# Mutating a minibinder against a Citrobacter HTH luxR-type domain-containing protein

Target sequence, possibly one domain of the protein: MHIFSYDQYFITGLQQILFFTGLDNSPDIVVFDPGGGTVYITNRAECLRAGSSDTLTHFTQIRCYSLTRNAPLTDYFHVLDQIKLNKRIPLHTRSLSKRERVIIEYYLAGLGKRAIARTMLLSEGAVSNSQLRALRKMNMKNIPLFLQVMRNWCAFRAKYTCECNITFLS

Starting binder, 70 residues: MKTPEELYEEAKKNPLSLIAGLGMVLNYGFDSEEETKEYLKFFLEKYREEEGEDFSDEEIDELVDELAKN

Predicted starting complex, target first:
Amino acid sequence: MHIFSYDQYFITGLQQILFFTGLDNSPDIVVFDPGGGTVYITNRAECLRAGSSDTLTHFTQIRCYSLTRNAPLTDYFHVLDQIKLNKRIPLHTRSLSKRERVIIEYYLAGLGKRAIARTMLLSEGAVSNSQLRALRKMNMKNIPLFLQVMRNWCAFRAKYTCECNITFLS
Amino acid sequence: MKTPEELYEEAKKNPLSLIAGLGMVLNYGFDSEEETKEYLKFFLEKYREEEGEDFSDEEIDELVDELAKN
């Protein structure tokens, strides 16, 4: 099991709880805890299948279960059991439109709403509407939270690749 | 040295998570297994009371014993 988290306490706690239950012994399980209150759980095969050169594409295309970090332990056990049984893992996001993706990519590049609106020849209101739809499709509360999640997701992908000597393929 | 109550209140400063809270206790670096068990048991009992988990006393004692072995 590979557990990636910004929170060492979460790593320690999850490892010990799952060791007790015997659910920790699958090397194929991958856990991402990037912040924002959601934990993403998948397997190695889905990580490789959804692999790409960019973090946003990987995040939006990966099949994974998503749980609130404060979900009951039984929800965690259920998800891990579904993965261990090779059940089909759902998509955790809905597809972004072309406009929505471009706006999100500009935020990832460090632009603010006003600069995005100017660059795309849109009103700030139109940018706001498109970003709200994109955030909803990705189950994200706001742009600052999404950017934090993407920074951590990028770091986790790099760490996973290094630890497993694997290059992500799209 | 923080008391059990102080550690529990520290865990609540972030979004409360049972998993992360138990990890905090396990990482605290107690001198004895008995002290670790005391803090784990307090955490689980307090979490059950506040969050409405239906852990039995026997389930708590079992989890405490297994977690403290590491």

The target's site is mostly helical, with a hydrophobic patch (F10, L14, I17, L73, Y76), further aromatics such as Y9 and F20, and polar D7, T12, Q16 and R69. The binder meets it mainly through helices 2 and 4. All structures and outcomes here are computed predictions, untested by experiment. Each trial mutates the baseline, the best design so far.

## Trial 1: A20->S, G21->M, E62->Y

Categorise A20->S, G21->M and E62->Y together: affinity-enhancing, affinity-reducing or affinity-neutral?

Prediction: Strongly affinity-enhancing, and all three enter the baseline. Binder S20 keeps alanine's packing against target Y9 and F10 while adding hydrogen bonds to D7 and R69. Its small hydroxyl plausibly suits this polar edge. Binder positions 21 and 62 make no lasting contact before or after, though no mutation is isolated.

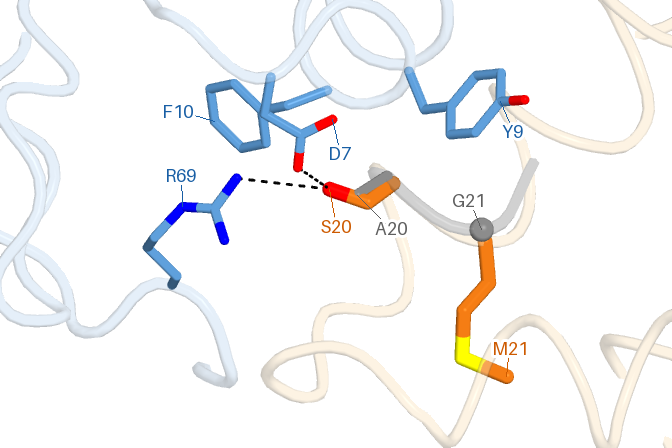
A20->S and G21->M (old side chains gray, new orange) with target D7, Y9, F10 and R69 (blue). Each close-up shows one of several predicted models, with close polar atoms joined by dashes; the text follows the consensus of the predictions, so the two can differ.

## Trial 2: M24->V, E53->K, E66->L

Would these mutations be a gain or a loss for binding?

Prediction: A large loss. Binder V24 and L66 still meet target Y9 and F20, respectively. Binder K53 gives up glutamate's contact with target P72 and hydrogen bond to the L73 backbone, so the charge reversal may contribute.

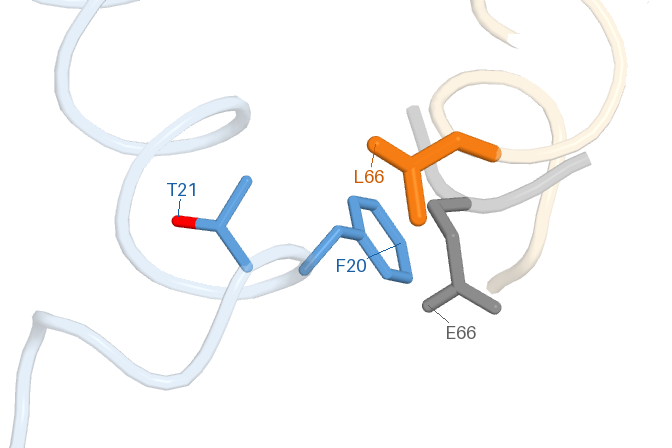
E66->L with target F20 and T21.

## Trial 3: M24->W, Y47->H, E66->H

Does this combination improve or worsen binding?

Prediction: Worsens it greatly. Binder W24 stays against target Y9, and binder H66 adds target F19 and a hydrogen bond to the F20 backbone. However, binder H47 no longer grazes target N70, and the binder's L67 and K69 backbones lose their hydrogen bonds to target Q16, perhaps outweighing those additions.

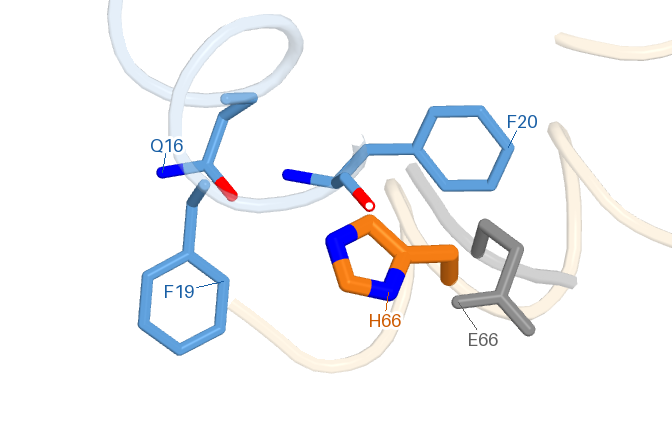
E66->H with target Q16, F19 and F20.

## Trial 4: S20->E, E66->A, K69->H

Is this set affinity-enhancing, affinity-reducing or affinity-neutral?

Prediction: Affinity-reducing. Binder E20 trades serine's hydrogen bonds for a salt bridge with target R69, but sits near negatively charged D7, which probably repels it. Binder A66 and H69 preserve the earlier contacts.

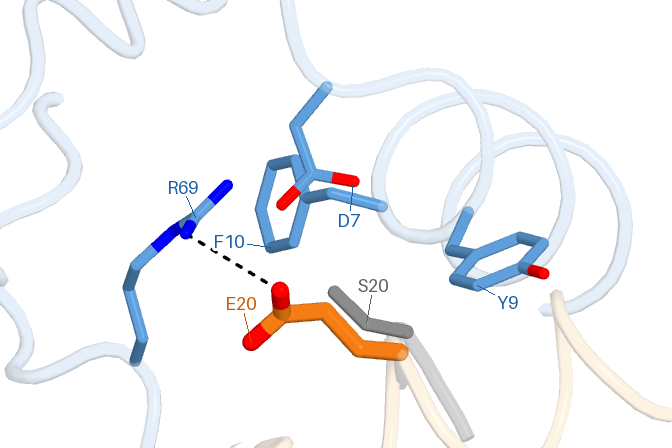
S20->E with target D7, Y9, F10 and R69.

## Trial 5: I19->N, L26->M, E53->D

Would binding gain or lose from these mutations?

Prediction: It loses heavily, and no reliable complex emerges. In the baseline, binder I19 nestles among target F10, G13, L14, I17, L73 and Y76. Burying polar asparagine in that greasy patch is a likely cost.

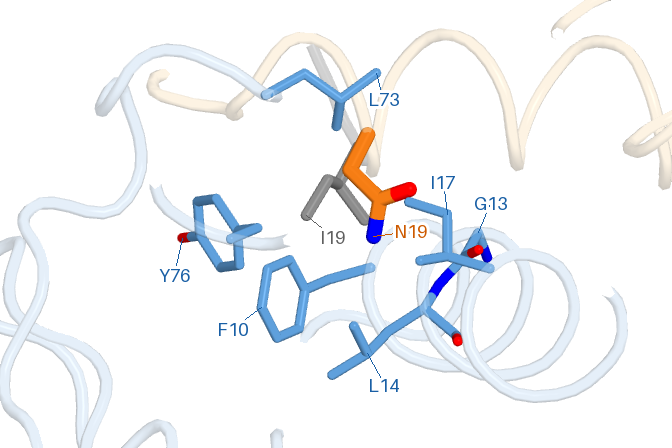
I19->N, overlaid on the baseline pose, with target F10, L14, I17, L73 and Y76.

## Trial 6: I19->W, F55->T, L67->Q

Can you tell whether this trio improves or worsens binding?

Prediction: Worsens it sharply, leaving the binder's placement uncertain. Tryptophan may overfill the isoleucine's pocket. The other mutations put polar groups where binder F55 covers target L73 and binder L67 meets target Q16 and F20.

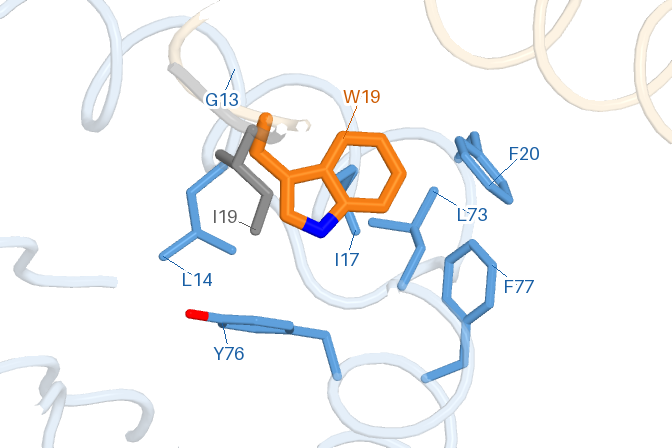
I19->W, overlaid on the baseline pose, with target L14, I17, L73, Y76 and F77.

## Trial 7: L16->H, S20->Y, N27->L

Do these mutations enhance affinity, reduce it or leave it unchanged?

Prediction: They reduce it. Binder Y20 loses serine's hydrogen bonds to target D7 and R69 and its F10 contact. Binder L27 reaches target Q8 but cannot keep asparagine's hydrogen bond to T12. Binder position 16 still only brushes target N70, so the lost polar pairings are likelier causes.

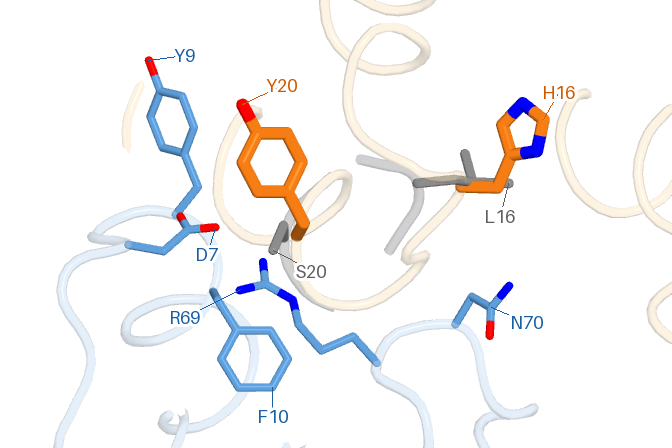
S20->Y and L16->H with target D7, Y9, F10, R69 and N70.

## Trial 8: S20->L, G23->A, L67->I

Is this combination a gain or a loss for binding?

Prediction: A large loss, with no dependable structure to inspect. Leucine lacks serine's hydroxyl, and binder G23 lies close to target Y9, T12 and G13, where even an added methyl might crowd the helices.

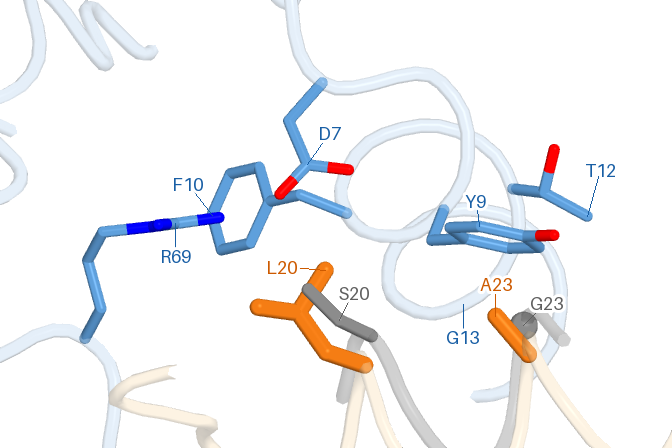
S20->L and G23->A with target D7, Y9, T12, G13 and R69.

## Trial 9: S20->M, L63->K, K69->M

Does binding improve or worsen with this set?

Prediction: It worsens markedly, and the new contacts are uncertain. Methionine cannot replace the hydroxyl bonds of binder S20, while lysine brings charge to where binder L63 touches target F20 and F77. Either mismatch could matter.

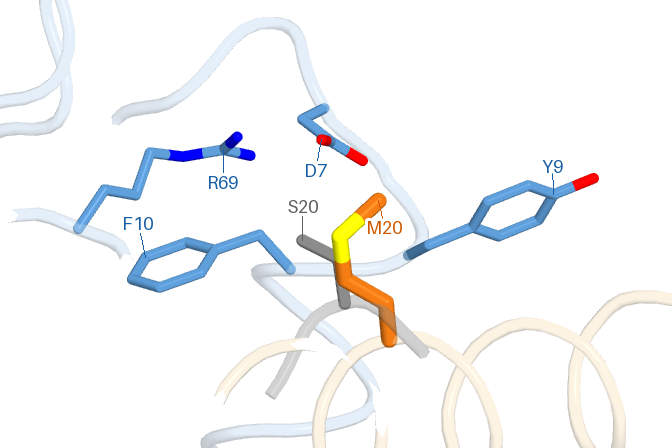
S20->M with target D7, Y9, F10 and R69.

## Trial 10: I19->F, G23->F, N70->V

How would you categorise these mutations: affinity-enhancing, affinity-reducing or affinity-neutral?

Prediction: Strongly affinity-reducing, without a trustworthy pose. Two new rings on binder helix 2 may not fit against the target helix around G13. Binder N70 only skims target F19 in the baseline, making it a weaker suspect.

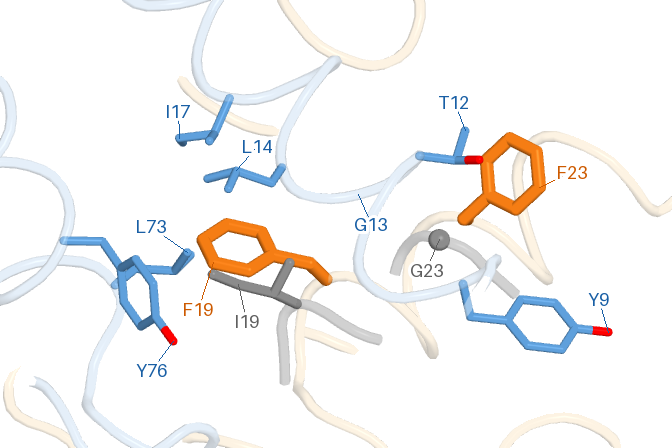
I19->F and G23->F with target Y9, T12, G13, L14 and I17.

## Trial 11: E66->L, L67->N, K69->Q

Would this trio bring a gain or a loss in binding?

Prediction: A heavy loss, with no convincing docked arrangement. Binder L67 normally rests against target Q16 and F20, and polar asparagine is probably a poor partner for the aromatic ring.

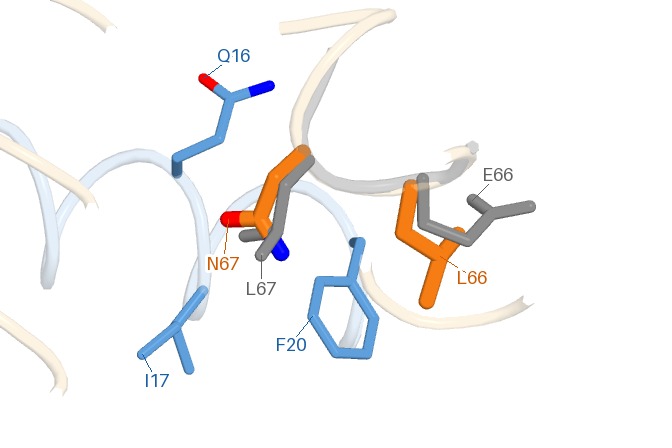
L67->N and E66->L, overlaid on the baseline pose, with target Q16, I17 and F20.

## Trial 12: L16->H, M24->L, E66->Y

Can you say whether these mutations improve or worsen binding?

Prediction: They worsen it greatly. Binder positions 16 and 24 keep their contacts, and binder Y66 adds packing and a hydrogen bond to target F19. As in trial 3, however, a ring here accompanies the loss of both backbone bonds to target Q16, possibly by displacing the binder's tail.

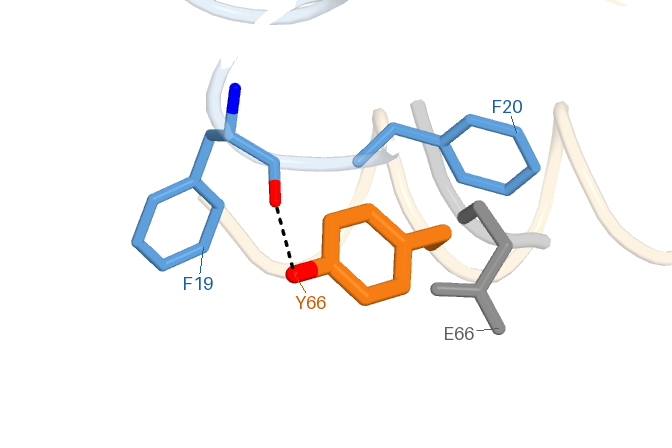
E66->Y with target F19 and F20.

## Trial 13: I19->F, S20->T, N27->H

Is this combination affinity-enhancing, affinity-reducing or affinity-neutral?

Prediction: Affinity-reducing. Binder F19 reaches the same pocket residues as isoleucine, and binder T20 and H27 retain their predecessors' hydrogen bonds. Yet threonine loses target F10, the tail's bonds to target Q16 vanish, and a bond to target R69 passes from binder S17 to P15. The extra bulk may shift the binder.

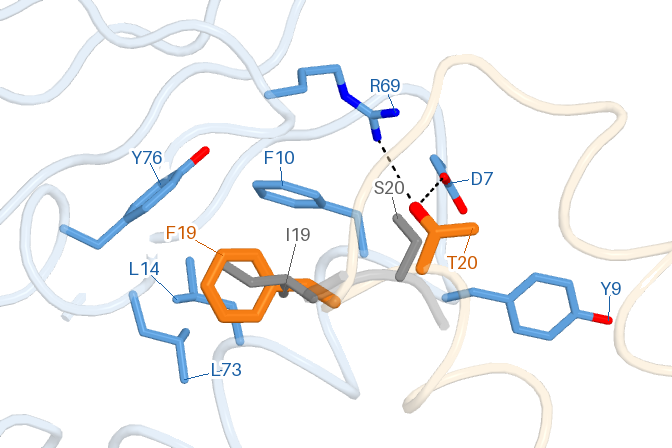
I19->F and S20->T with target D7, F10, L14, R69 and Y76.

## Trial 14: I19->V, L26->R, E53->Q

Would this set be a gain or a loss for binding?

Prediction: A large loss, leaving the pose unresolved. Valine may underfill the hydrophobic pocket, and arginine puts a long, charged chain where binder L26 lies against target T12 and Q16.

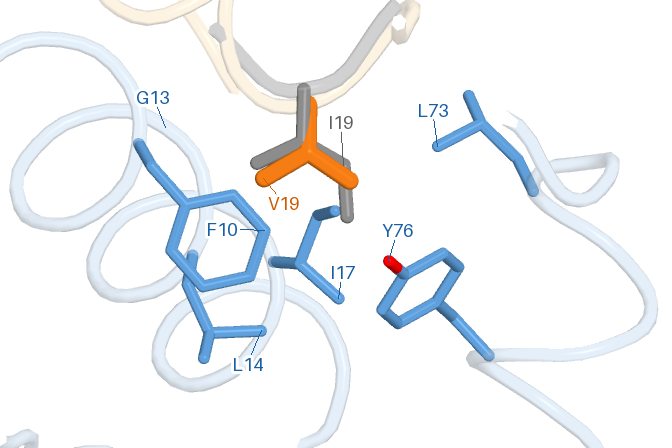
I19->V with target F10, L14, I17, L73 and Y76.

## Trial 15: L26->Y, E53->D, E66->K

Do these mutations improve or worsen binding to the target?

Prediction: They worsen it substantially. Binder Y26 keeps target Q16 but loses T12, and the shorter binder D53 loses the hydrogen bond to target L73. Binder K66 still meets target F20, but the tail's bonds to Q16 disappear. Together these changes suggest a poorer fit.

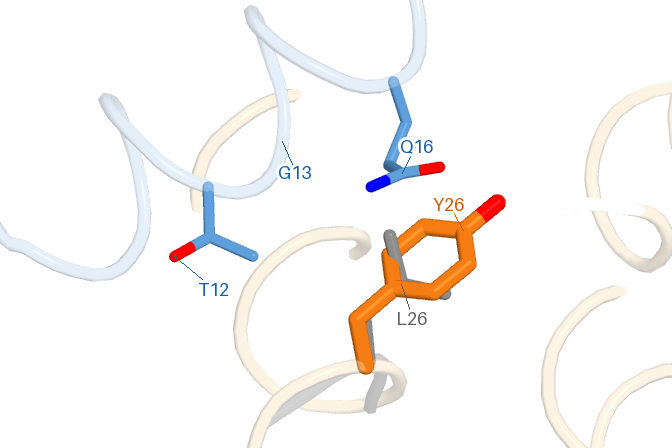
L26->Y with target T12, G13 and Q16.

## Trial 16: M24->K, Y62->E, E66->K

Which describes this trio: affinity-enhancing, affinity-reducing or affinity-neutral?

Prediction: Affinity-enhancing, and all three join the baseline. Binder K24 and K66 maintain the contacts with target Y9 and F20; lysine's long hydrocarbon stem can lie along aromatic rings. The restored binder E62 has no steady contact, and binder S17 and S20 lose their hydrogen bonds to target R69. The contacts do not explain this gain.

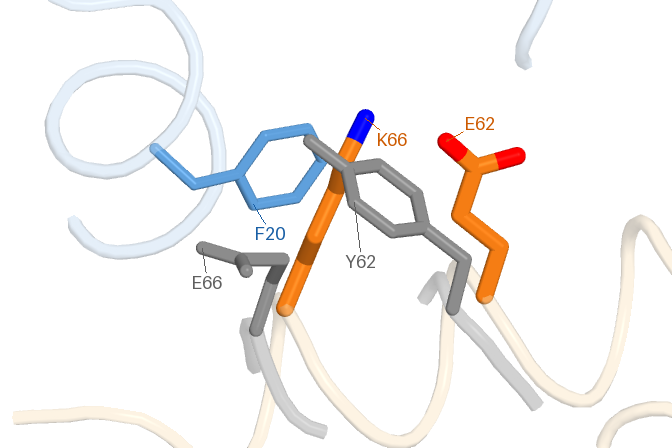
E66->K and Y62->E with target F20.

## Trial 17: L26->R, F55->P, L63->V

Does binding gain or lose with this combination?

Prediction: It loses heavily, and the binder cannot be placed reliably. All three mutations alter hydrophobic contacts. Arginine adds charge beside target T12 and Q16, proline removes the ring against target L73, and valine may fall short of target F20 and F77.

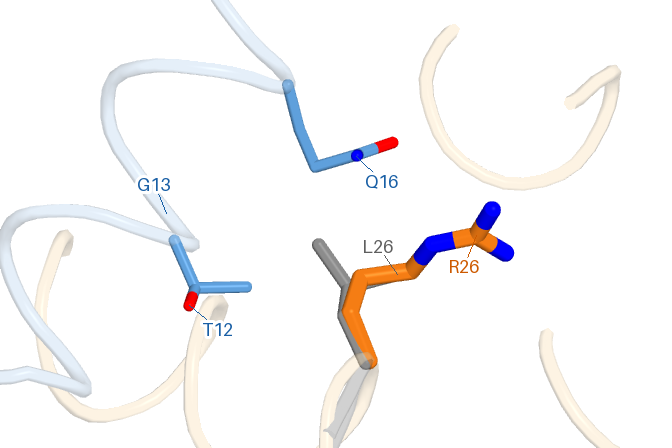
L26->R with target T12, G13 and Q16.

## Trial 18: S20->T, L26->K, L67->R

Can you tell whether this set improves or worsens binding?

Prediction: Worsens it severely, with no credible complex. Both binder leucines touching target Q16 become positively charged, probably spoiling their packing, while threonine adds bulk near target D7.

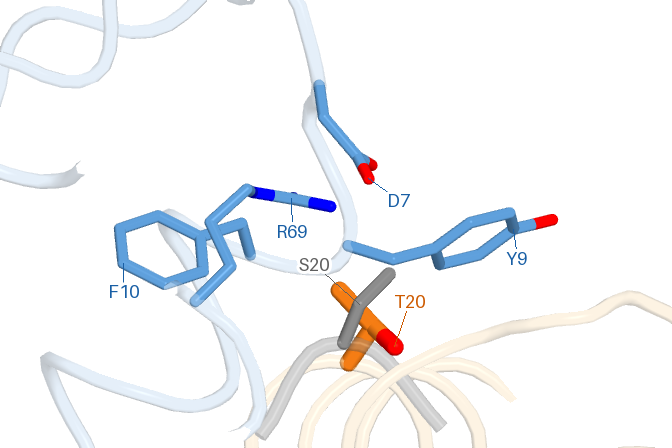
S20->T with target D7, Y9, F10 and R69.

## What this target wants from a binder

The best design comes from trial 16 and is predicted to bind far better than the start. It carries A20->S, G21->M, M24->K and E66->K.

Final sequence: MKTPEELYEEAKKNPLSLISMLGKVLNYGFDSEEETKEYLKFFLEKYREEEGEDFSDEEIDELVDKLAKN

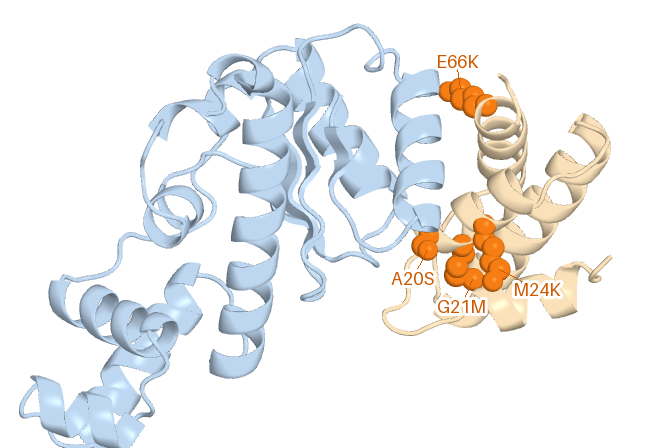
The final complex, with the target pale blue, the binder pale orange and side chains that differ from the start as orange spheres.

Because the mutations come in threes, preferences at single positions remain inferences. On binder helix 2, the predictions favor I19 in the hydrophobic patch, a small hydroxyl at S20 for target D7, minimal bulk at G23, and L26 and N27 against target T12.

Elsewhere on the binder, they favor E53 beside target P72, hydrophobic F55 against target L73, L63 and L67 against target F20, and a tail whose backbone bonds to target Q16. Lysines at binder positions 24 and 66 are accommodated beside the target's aromatic rings.

The predictions disfavor combinations that resize binder I19 or make it polar, enlarge S20 or G23, replace E53, put a ring at position 66, or swap the interface leucines for polar or charged residues.